# Side-chain substitutions in a minibinder against an aphid zinc-finger protein

The target was the SPIN-DOC-like zinc-finger domain-containing protein from Aphidinae, possibly just one domain of it.

Target sequence: MNVSKKRKIDSECRVFQHKWINQYFVIENKGKVMCLVCRELISVLKEYNIKWHYESKHKVKYDSLYGQLREIEVNKLQ

Starting binder: SLLDLSGLSARERRVLLEIAAAIERLIEEEGEIEEVTDEFMDRVFDAMSQIFRDNAFTEGYEIVMDRGRQYLGRRLGPAFEDFVNN

Predicted structure:
Amino acid sequence: MNVSKKRKIDSECRVFQHKWINQYFVIENKGKVMCLVCRELISVLKEYNIKWHYESKHKVKYDSLYGQLREIEVNKLQ
Amino acid sequence: SLLDLSGLSARERRVLLEIAAAIERLIEEEGEIEEVTDEFMDRVFDAMSQIFRDNAFTEGYEIVMDRGRQYLGRRLGPAFEDFVNN
Repeated sequence: MNVSKKRKIDSECRVFQHKWINQYFVIENKGKVMCLVCRELISVLKEYNIKWHYESKHKVKYDSLYGQLREIEVNKLQ
Repeated sequence: SLLDLSGLSARERRVLLEIAAAIERLIEEEGEIEEVTDEFMDRVFDAMSQIFRDNAFTEGYEIVMDRGRQYLGRRLGPAFEDFVNN
């Protein structure tokens, strides 16, 4: 029994996390994740798939936006 | 070969080679990998980020990241596919 550690089942029952919106410029759309920058759908609701997309396609342009400026840009792209 | 270097600039090739070497060191440190975990992938991302910083590498992020992911898929096979698709 591994009650003191994150269980494999829990990691497979992914829930969209609000913090990802500002972290990765994404929203939840019909059980999938949509990138606000390029509008691509990420069908697996899993942080590392979302992070790979952002890191590979959008990091260079968007990592310089911080705090409220980042929130403003997220709102503009919604 | 598992690592696709085609179509890359000389600098992109060198950075990708460093990434592949870092991935191999992480695999060795884990010993036998029966499943890919969030913790292992955190270590992979941390290593890649450090390599990008150490090389002041800002252009070519997308293709180098894509080839790094391709390498992980070829190297770890079904375990990586399960992680990505689960």

All structures and outcomes here were computed, and none reflects a measured affinity.

## The surface around target Tyr48 and Trp52

The first variant changed binder phenylalanine 45 to glutamine and phenylalanine 83 to aspartate. Phe45 had rested against target Tyr48, Lys51, Trp52 and Glu55, while Phe83 lay against Lys46 and Tyr48 and hydrogen-bonded to Lys46 through its backbone. The variant scored far below the starting design and was dropped. It had no reliable docked arrangement, plausibly because polar groups had replaced both rings covering Tyr48.

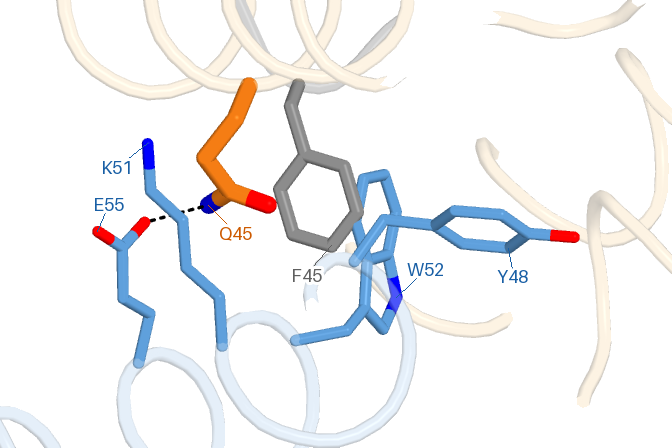
Phenylalanine 45 to glutamine beside target Tyr48, Lys51, Trp52 and Glu55, with the old side chain gray, the new one orange and target residues blue. Each close-up shows one of several predicted models, with close polar atoms joined by dashes; the text follows the consensus of the predictions, so the two can differ.

Next came tyrosine 61 to arginine and glycine 68 to valine, in the binder's third helix. Tyr61 had touched target Val60, and Gly68 had no consistent partner. This pair scored far above the start and became the working design. Arg61 kept the Val60 contact, binder Thr58 joined it, and Val68 reached target Trp52. Valine may have filled a gap beside the indole ring, though neither substitution was tested alone.

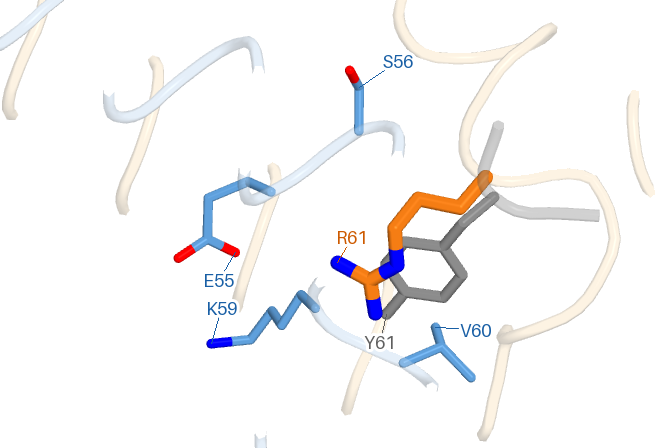
Tyrosine 61 to arginine near target Glu55, Ser56, Lys59 and Val60.

Phenylalanine 45 to methionine was then combined with arginine 69 to asparagine. In the working design, Phe45 touched target Lys51, Trp52 and Glu55, and Arg69 lay on Trp52. The combination was predicted to be advantageous, and both substitutions were carried forward. Met45 kept those neighbours and also reached Tyr48, while Asn69 still met Trp52. A flexible hydrophobic chain may have fitted better than a rigid ring, but the gain belonged to the pair.

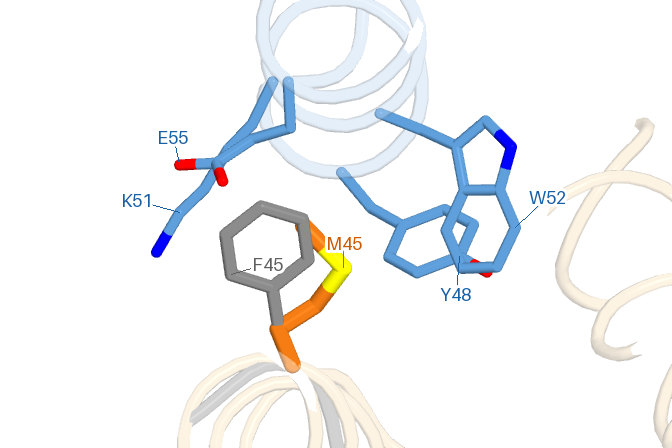
Phenylalanine 45 to methionine among target Tyr48, Lys51, Trp52 and Glu55, with the old binder laid onto the new pose.

Another variant took valine 68 to serine and phenylalanine 83 to aspartate, replacing side chains that contacted target Trp52 and Lys46/Tyr48, respectively. It scored far below the working design. No dependable pose emerged, perhaps because both target aromatics lost nonpolar cover at once.

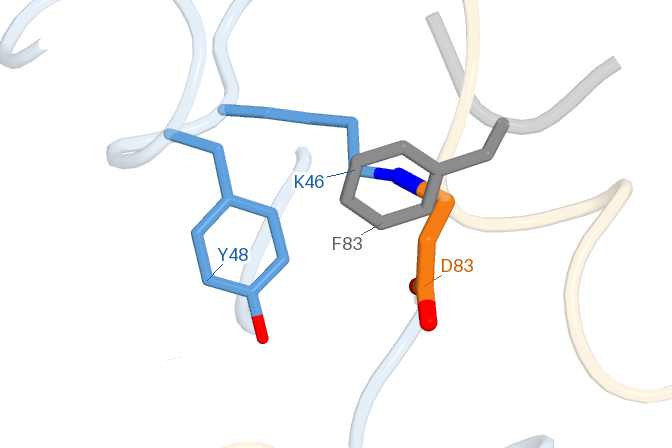
Phenylalanine 83 to aspartate beside target Lys46 and Tyr48.

Aspartate 38 to glutamate came with methionine 65 to glutamine. Asp38 had only grazed target Arg7, Lys8 and Lys46, whereas Met65 sat against Trp52, Glu55 and Ser56. These substitutions were predicted to be severely damaging. Glu38 just brushed Lys46. Gln65 stayed against Trp52 and Ser56 and hydrogen-bonded to their backbone, but lost Glu55. Those bonds may not have repaid the cost of stripping water from an amide.

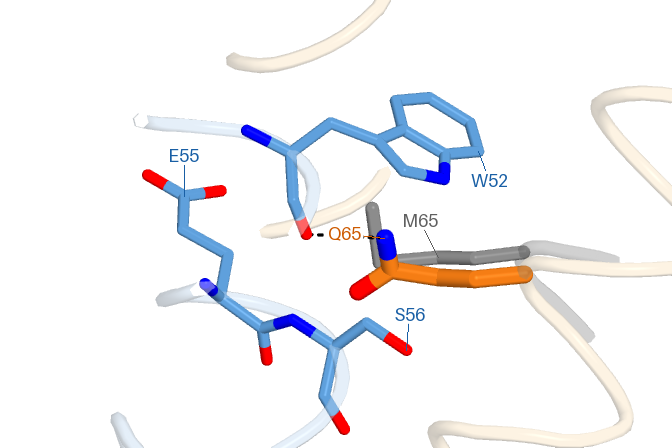
Methionine 65 to glutamine against target Trp52, Glu55 and Ser56.

## Target Lys57, Lys46 and the neighbouring surface

Glutamate 39 to isoleucine was paired with glutamate 62 to tyrosine. Glu39 had no regular target contact, while Glu62 formed a salt bridge with target Lys57. The result scored well below the working design. Ile39 found no partner, and Tyr62 lay against Lys57 without an opposing charge, making the lost ion pair a likely cause.

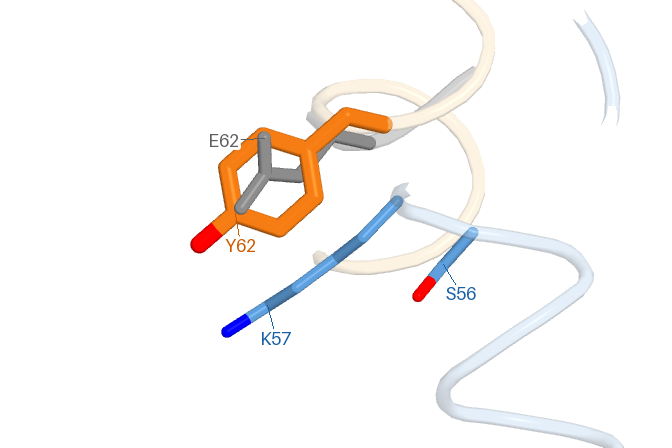
Glutamate 62 to tyrosine near target Ser56 and Lys57.

Phenylalanine 83 to histidine, on its own, altered the ring resting on target Lys46 and Tyr48. The predicted damage was large. His83 retained both contacts and the backbone hydrogen bond. Elsewhere, binder Phe52 and Arg61 gained contacts with target Glu55, the latter a salt bridge, and binder Asn69 left Trp52. These changes did not clearly explain the drop, but the smaller, more polar imidazole may have been a poor substitute for a phenyl ring.

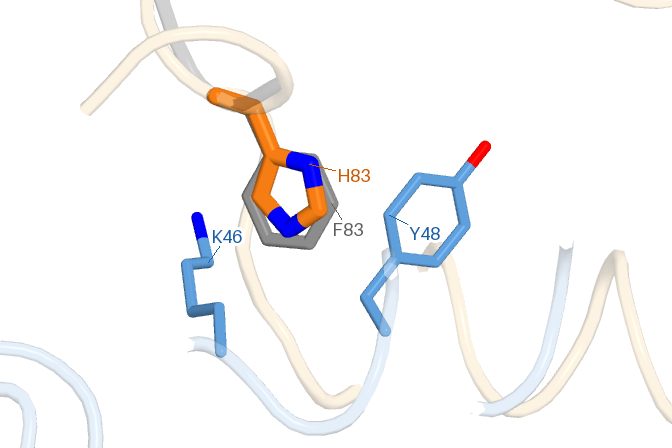
Phenylalanine 83 to histidine beside target Lys46 and Tyr48.

Glutamate 39 to arginine and glutamate 62 to alanine again replaced the unpartnered acid and the one paired with target Lys57. The variant scored below the working design, though less steeply than the tyrosine version. Arg39 made no lasting contact, and Ala62 merely skimmed target Ser56. Both variants had lost the salt bridge, suggesting that it mattered, although both also changed position 39.

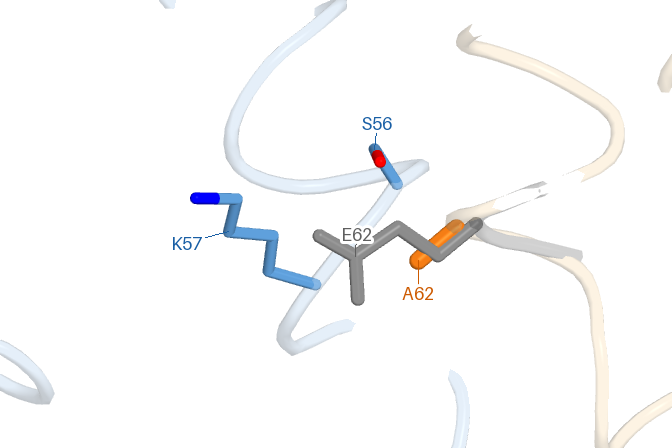
Glutamate 62 to alanine near target Ser56 and Lys57.

Glutamate 35 to lysine accompanied valine 84 to serine. Glu35, in a binder loop, had faintly touched target Arg7, and the backbone of Val84 hydrogen-bonded to target Asn49. Together they were predicted to be highly damaging. Ser84 kept the bond, Lys35 had no steady partner, and binder Met45 lost Tyr48. Either loosened packing or added positive charge near a basic stretch of the target could have contributed.

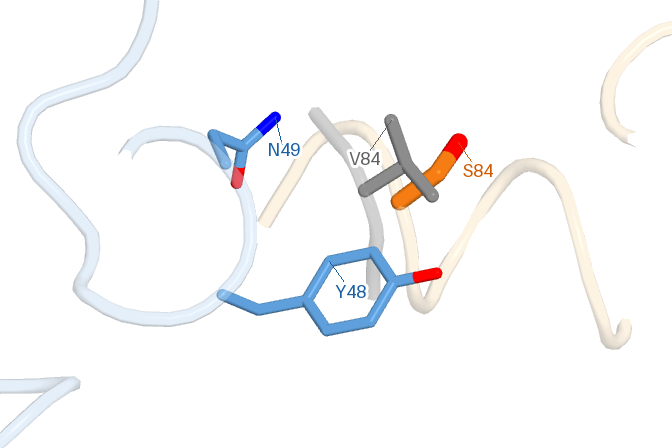
Valine 84 to serine near target Tyr48 and Asn49.

Methionine 45 to lysine put a charge on the binder residue spanning target Tyr48, Lys51, Trp52 and Glu55. This variant fell far below the working design. Lys45 still touched both aromatics and made a salt bridge with Glu55, but sat close to the like-charged Lys51. The binder shifted, with Thr58 and Arg61 leaving target Val60 and Asn69 leaving Trp52. Repulsion and the cost of burying a charge probably outweighed the new ion pair.

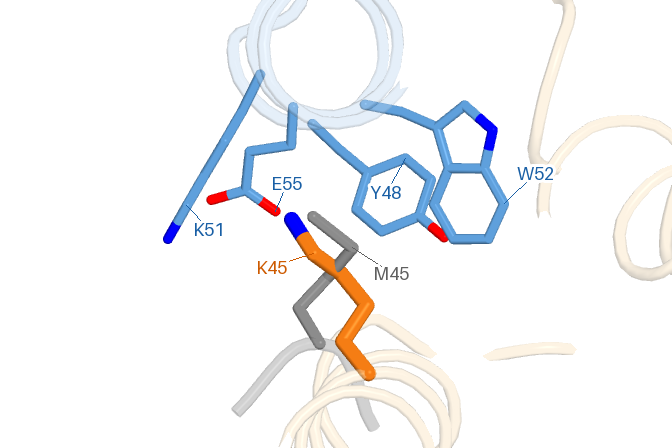
Methionine 45 to lysine among target Tyr48, Lys51, Trp52 and Glu55.

## The side facing the target's N-terminal stretch

Glutamate 39 to asparagine changed only a binder residue with no consistent contact. It was predicted to be tolerated, and the working design stayed as it was. Asn39 was equally unengaged, so the charge here appeared dispensable.

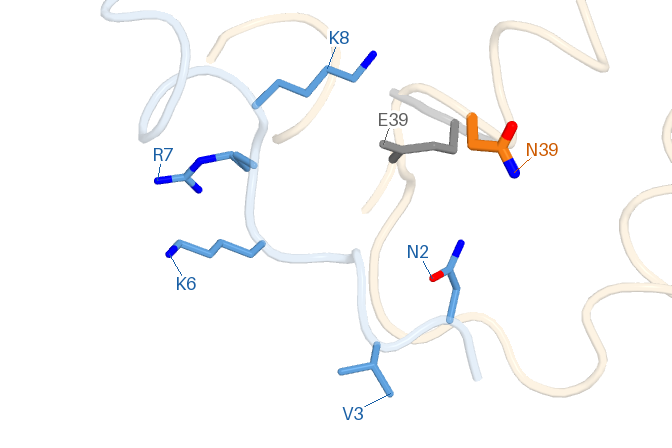
Glutamate 39 to asparagine near target Asn2, Val3, Lys6, Arg7 and Lys8.

Threonine 37 to tryptophan was tried with phenylalanine 83 to aspartate. Thr37 had no stable contact, while Phe83 covered target Lys46 and Tyr48. The variant scored far below the working design, and its placement on the target was uncertain. Asp83 was never isolated, but every variant carrying it lacked a reliable pose. Together with the histidine result, that suggested a need for hydrophobic bulk at 83.

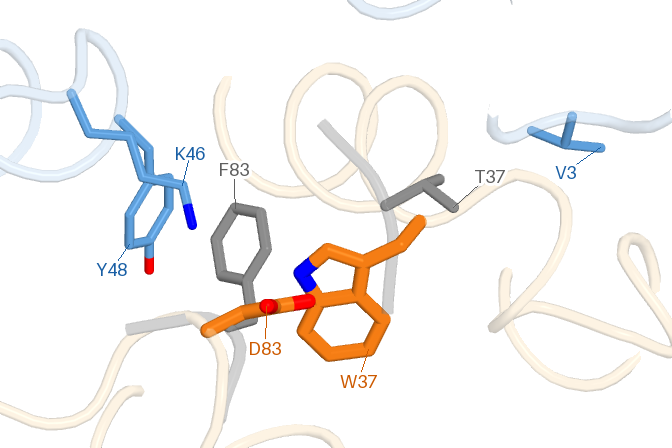
Phenylalanine 83 to aspartate and threonine 37 to tryptophan, with target Val3, Lys46 and Tyr48 and the variant laid onto the earlier design's pose.

Glutamate 39 to aspartate and asparagine 85 to serine replaced one residue without a partner and another that grazed target Val44. The pair scored level with the working design and was not adopted. Asp39 remained free and Ser85 still brushed Val44, so little had changed.

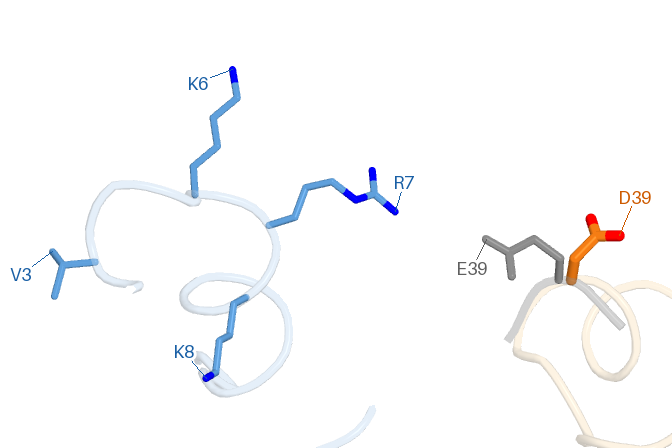
Glutamate 39 to aspartate near target Val3, Lys6, Arg7 and Lys8.

Glutamate 39 to alanine trimmed the same unengaged side chain to a methyl group. This was predicted to be neutral and was not kept. Ala39 also made no steady contact. Such tolerance pointed toward position 62 as the source of the earlier paired losses, though isoleucine and arginine at 39 were never tested singly.

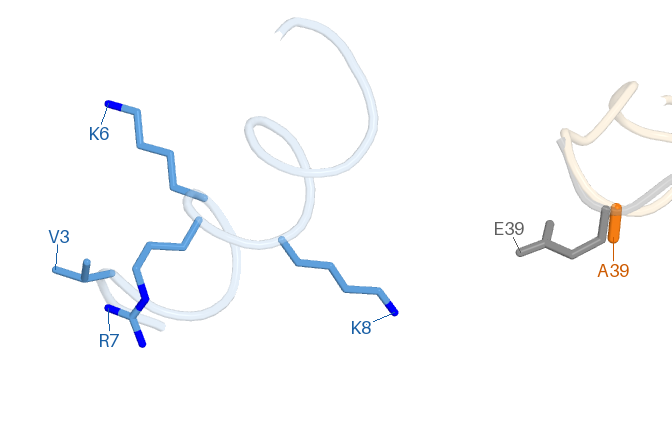
Glutamate 39 to alanine near target Val3, Lys6, Arg7 and Lys8.

Aspartate 38 to glutamate, this time alone, lengthened the acid that skimmed target Arg7, Lys8 and Lys46. It scored about the same as the working design, which was retained. Glu38 only brushed Lys46, as before, implicating Gln65 in the large drop when the two were combined.

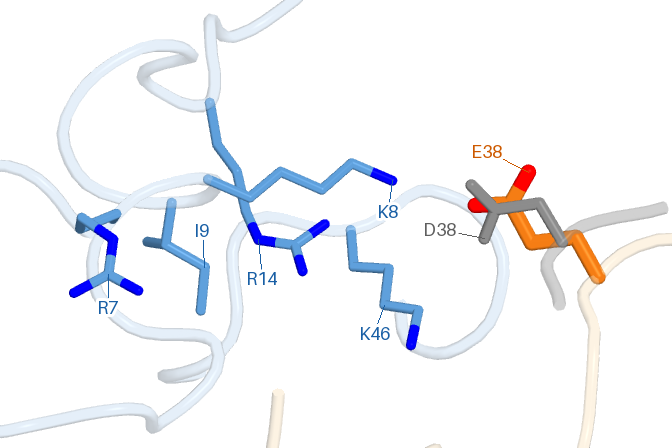
Aspartate 38 to glutamate near target Arg7, Lys8, Ile9, Arg14 and Lys46.

Glutamate 39 to serine and aspartate 42 to serine removed two binder acids that had no regular partners in the working design. Both together were predicted to be tolerated, without being carried forward. Neither serine engaged the target, and binder Asn69 slipped off Trp52, suggesting that this contact was not essential.

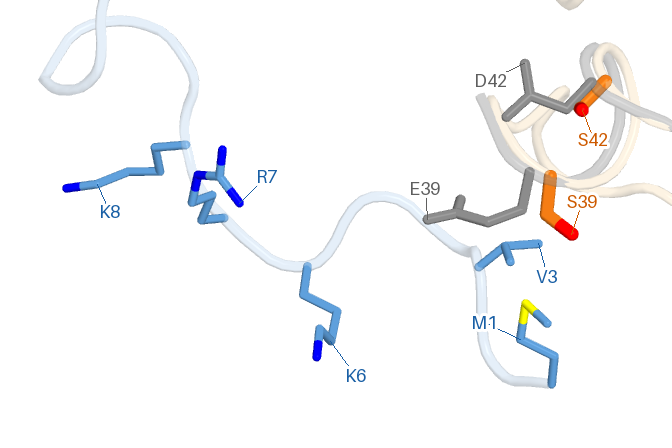
Glutamate 39 to serine and aspartate 42 to serine near target Met1, Val3, Lys6, Arg7 and Lys8.

## The Trp52 helix and the interface margins

Methionine 65 to phenylalanine changed the binder residue lying on target Trp52, Glu55 and Ser56. It scored above the working design and replaced it. Phe65 had the same neighbours, so the gain probably came from how well they fitted: a broad nonpolar ring could cover tryptophan more fully than methionine did, without glutamine's polarity.

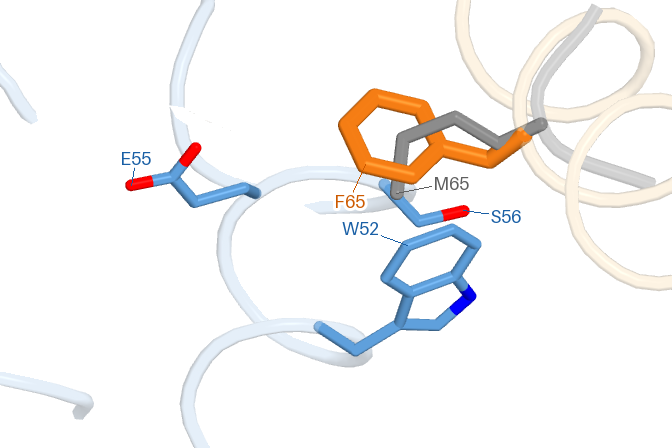
Methionine 65 to phenylalanine against target Trp52, Glu55 and Ser56.

Asparagine 86 to histidine altered the binder's C-terminal residue, whose backbone hydrogen-bonded to target Arg14. The prediction was essentially unchanged, and Asn86 stayed. His86 lost that bond and only grazed target Ser11, Val44 and Lys46, so the terminal bond probably contributed little.

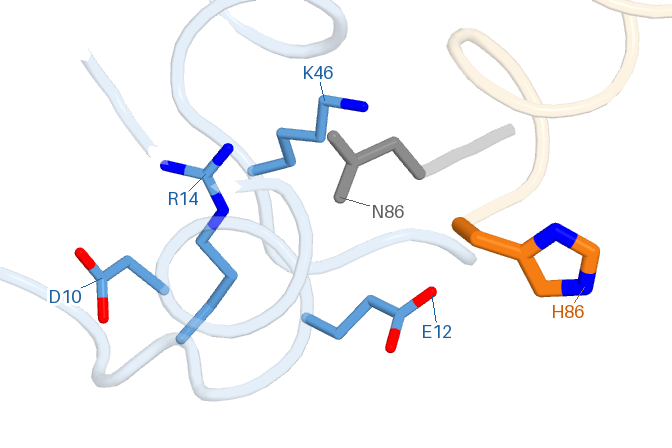
Asparagine 86 to histidine near target Asp10, Glu12, Arg14 and Lys46.

Phenylalanine 52 to methionine replaced a binder residue with no persistent target contact. It scored on a par with the working design and was not adopted. Met52 also stayed clear of the target. Binder Arg61 gained a salt bridge to target Glu55 and a hydrogen bond to its backbone, yet these brought no evident benefit.

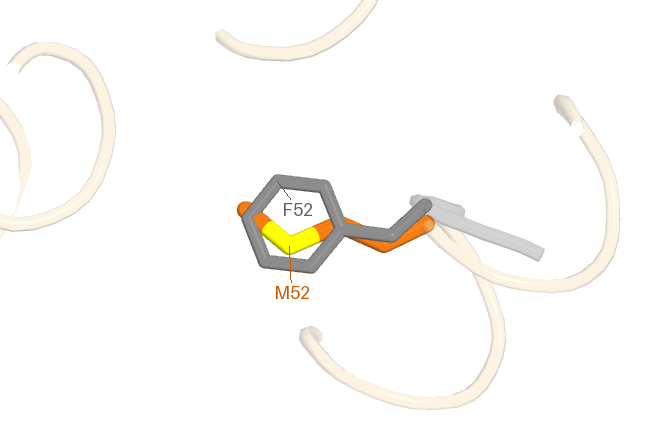
Phenylalanine 52 to methionine, with no target residue close enough to be drawn.

## What the predictions favored

The best design overall carried Met45, Arg61, Phe65, Val68 and Asn69. It scored far above the start and had a confidently predicted interface.

Final binder: SLLDLSGLSARERRVLLEIAAAIERLIEEEGEIEEVTDEFMDRVMDAMSQIFRDNAFTEGREIVFDRVNQYLGRRLGPAFEDFVNN

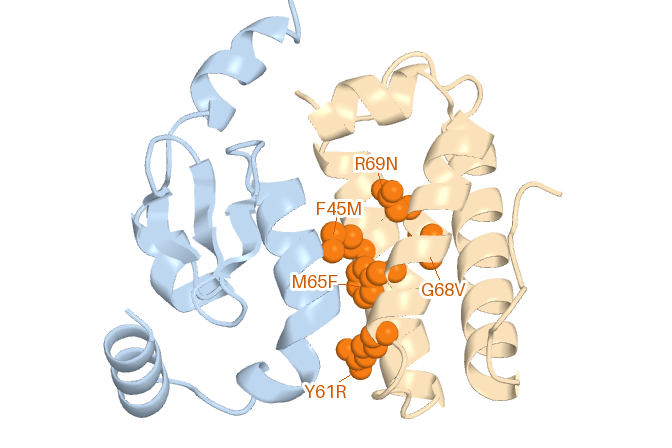
The whole final complex, with the target pale blue, the binder pale orange and side chains that differ from the start as orange spheres.

The predictions favored hydrophobic cover for the target's exposed aromatics. Binder Met48, Phe65 and Val68 lay on Trp52, Met41 and Phe83 lay on Tyr48, and Met45 spanned both. The evidence was most direct for phenylalanine at 65 and 83 and against lysine at 45. Support for methionine at 45 and valine at 68 came from paired substitutions.

Around that core, the models favored an acid at binder position 62 to pair with target Lys57. Binder Thr58 and Arg61 rested on Val60, and the backbones of Phe83 and Val84 bonded to Lys46 and Asn49. Binder positions 38, 39, 42, 52, 85 and 86 tolerated at least some change. The main thing to avoid, by these predictions, was a polar or charged side chain at 45, 65 or 83, even one that offered a new hydrogen bond or salt bridge.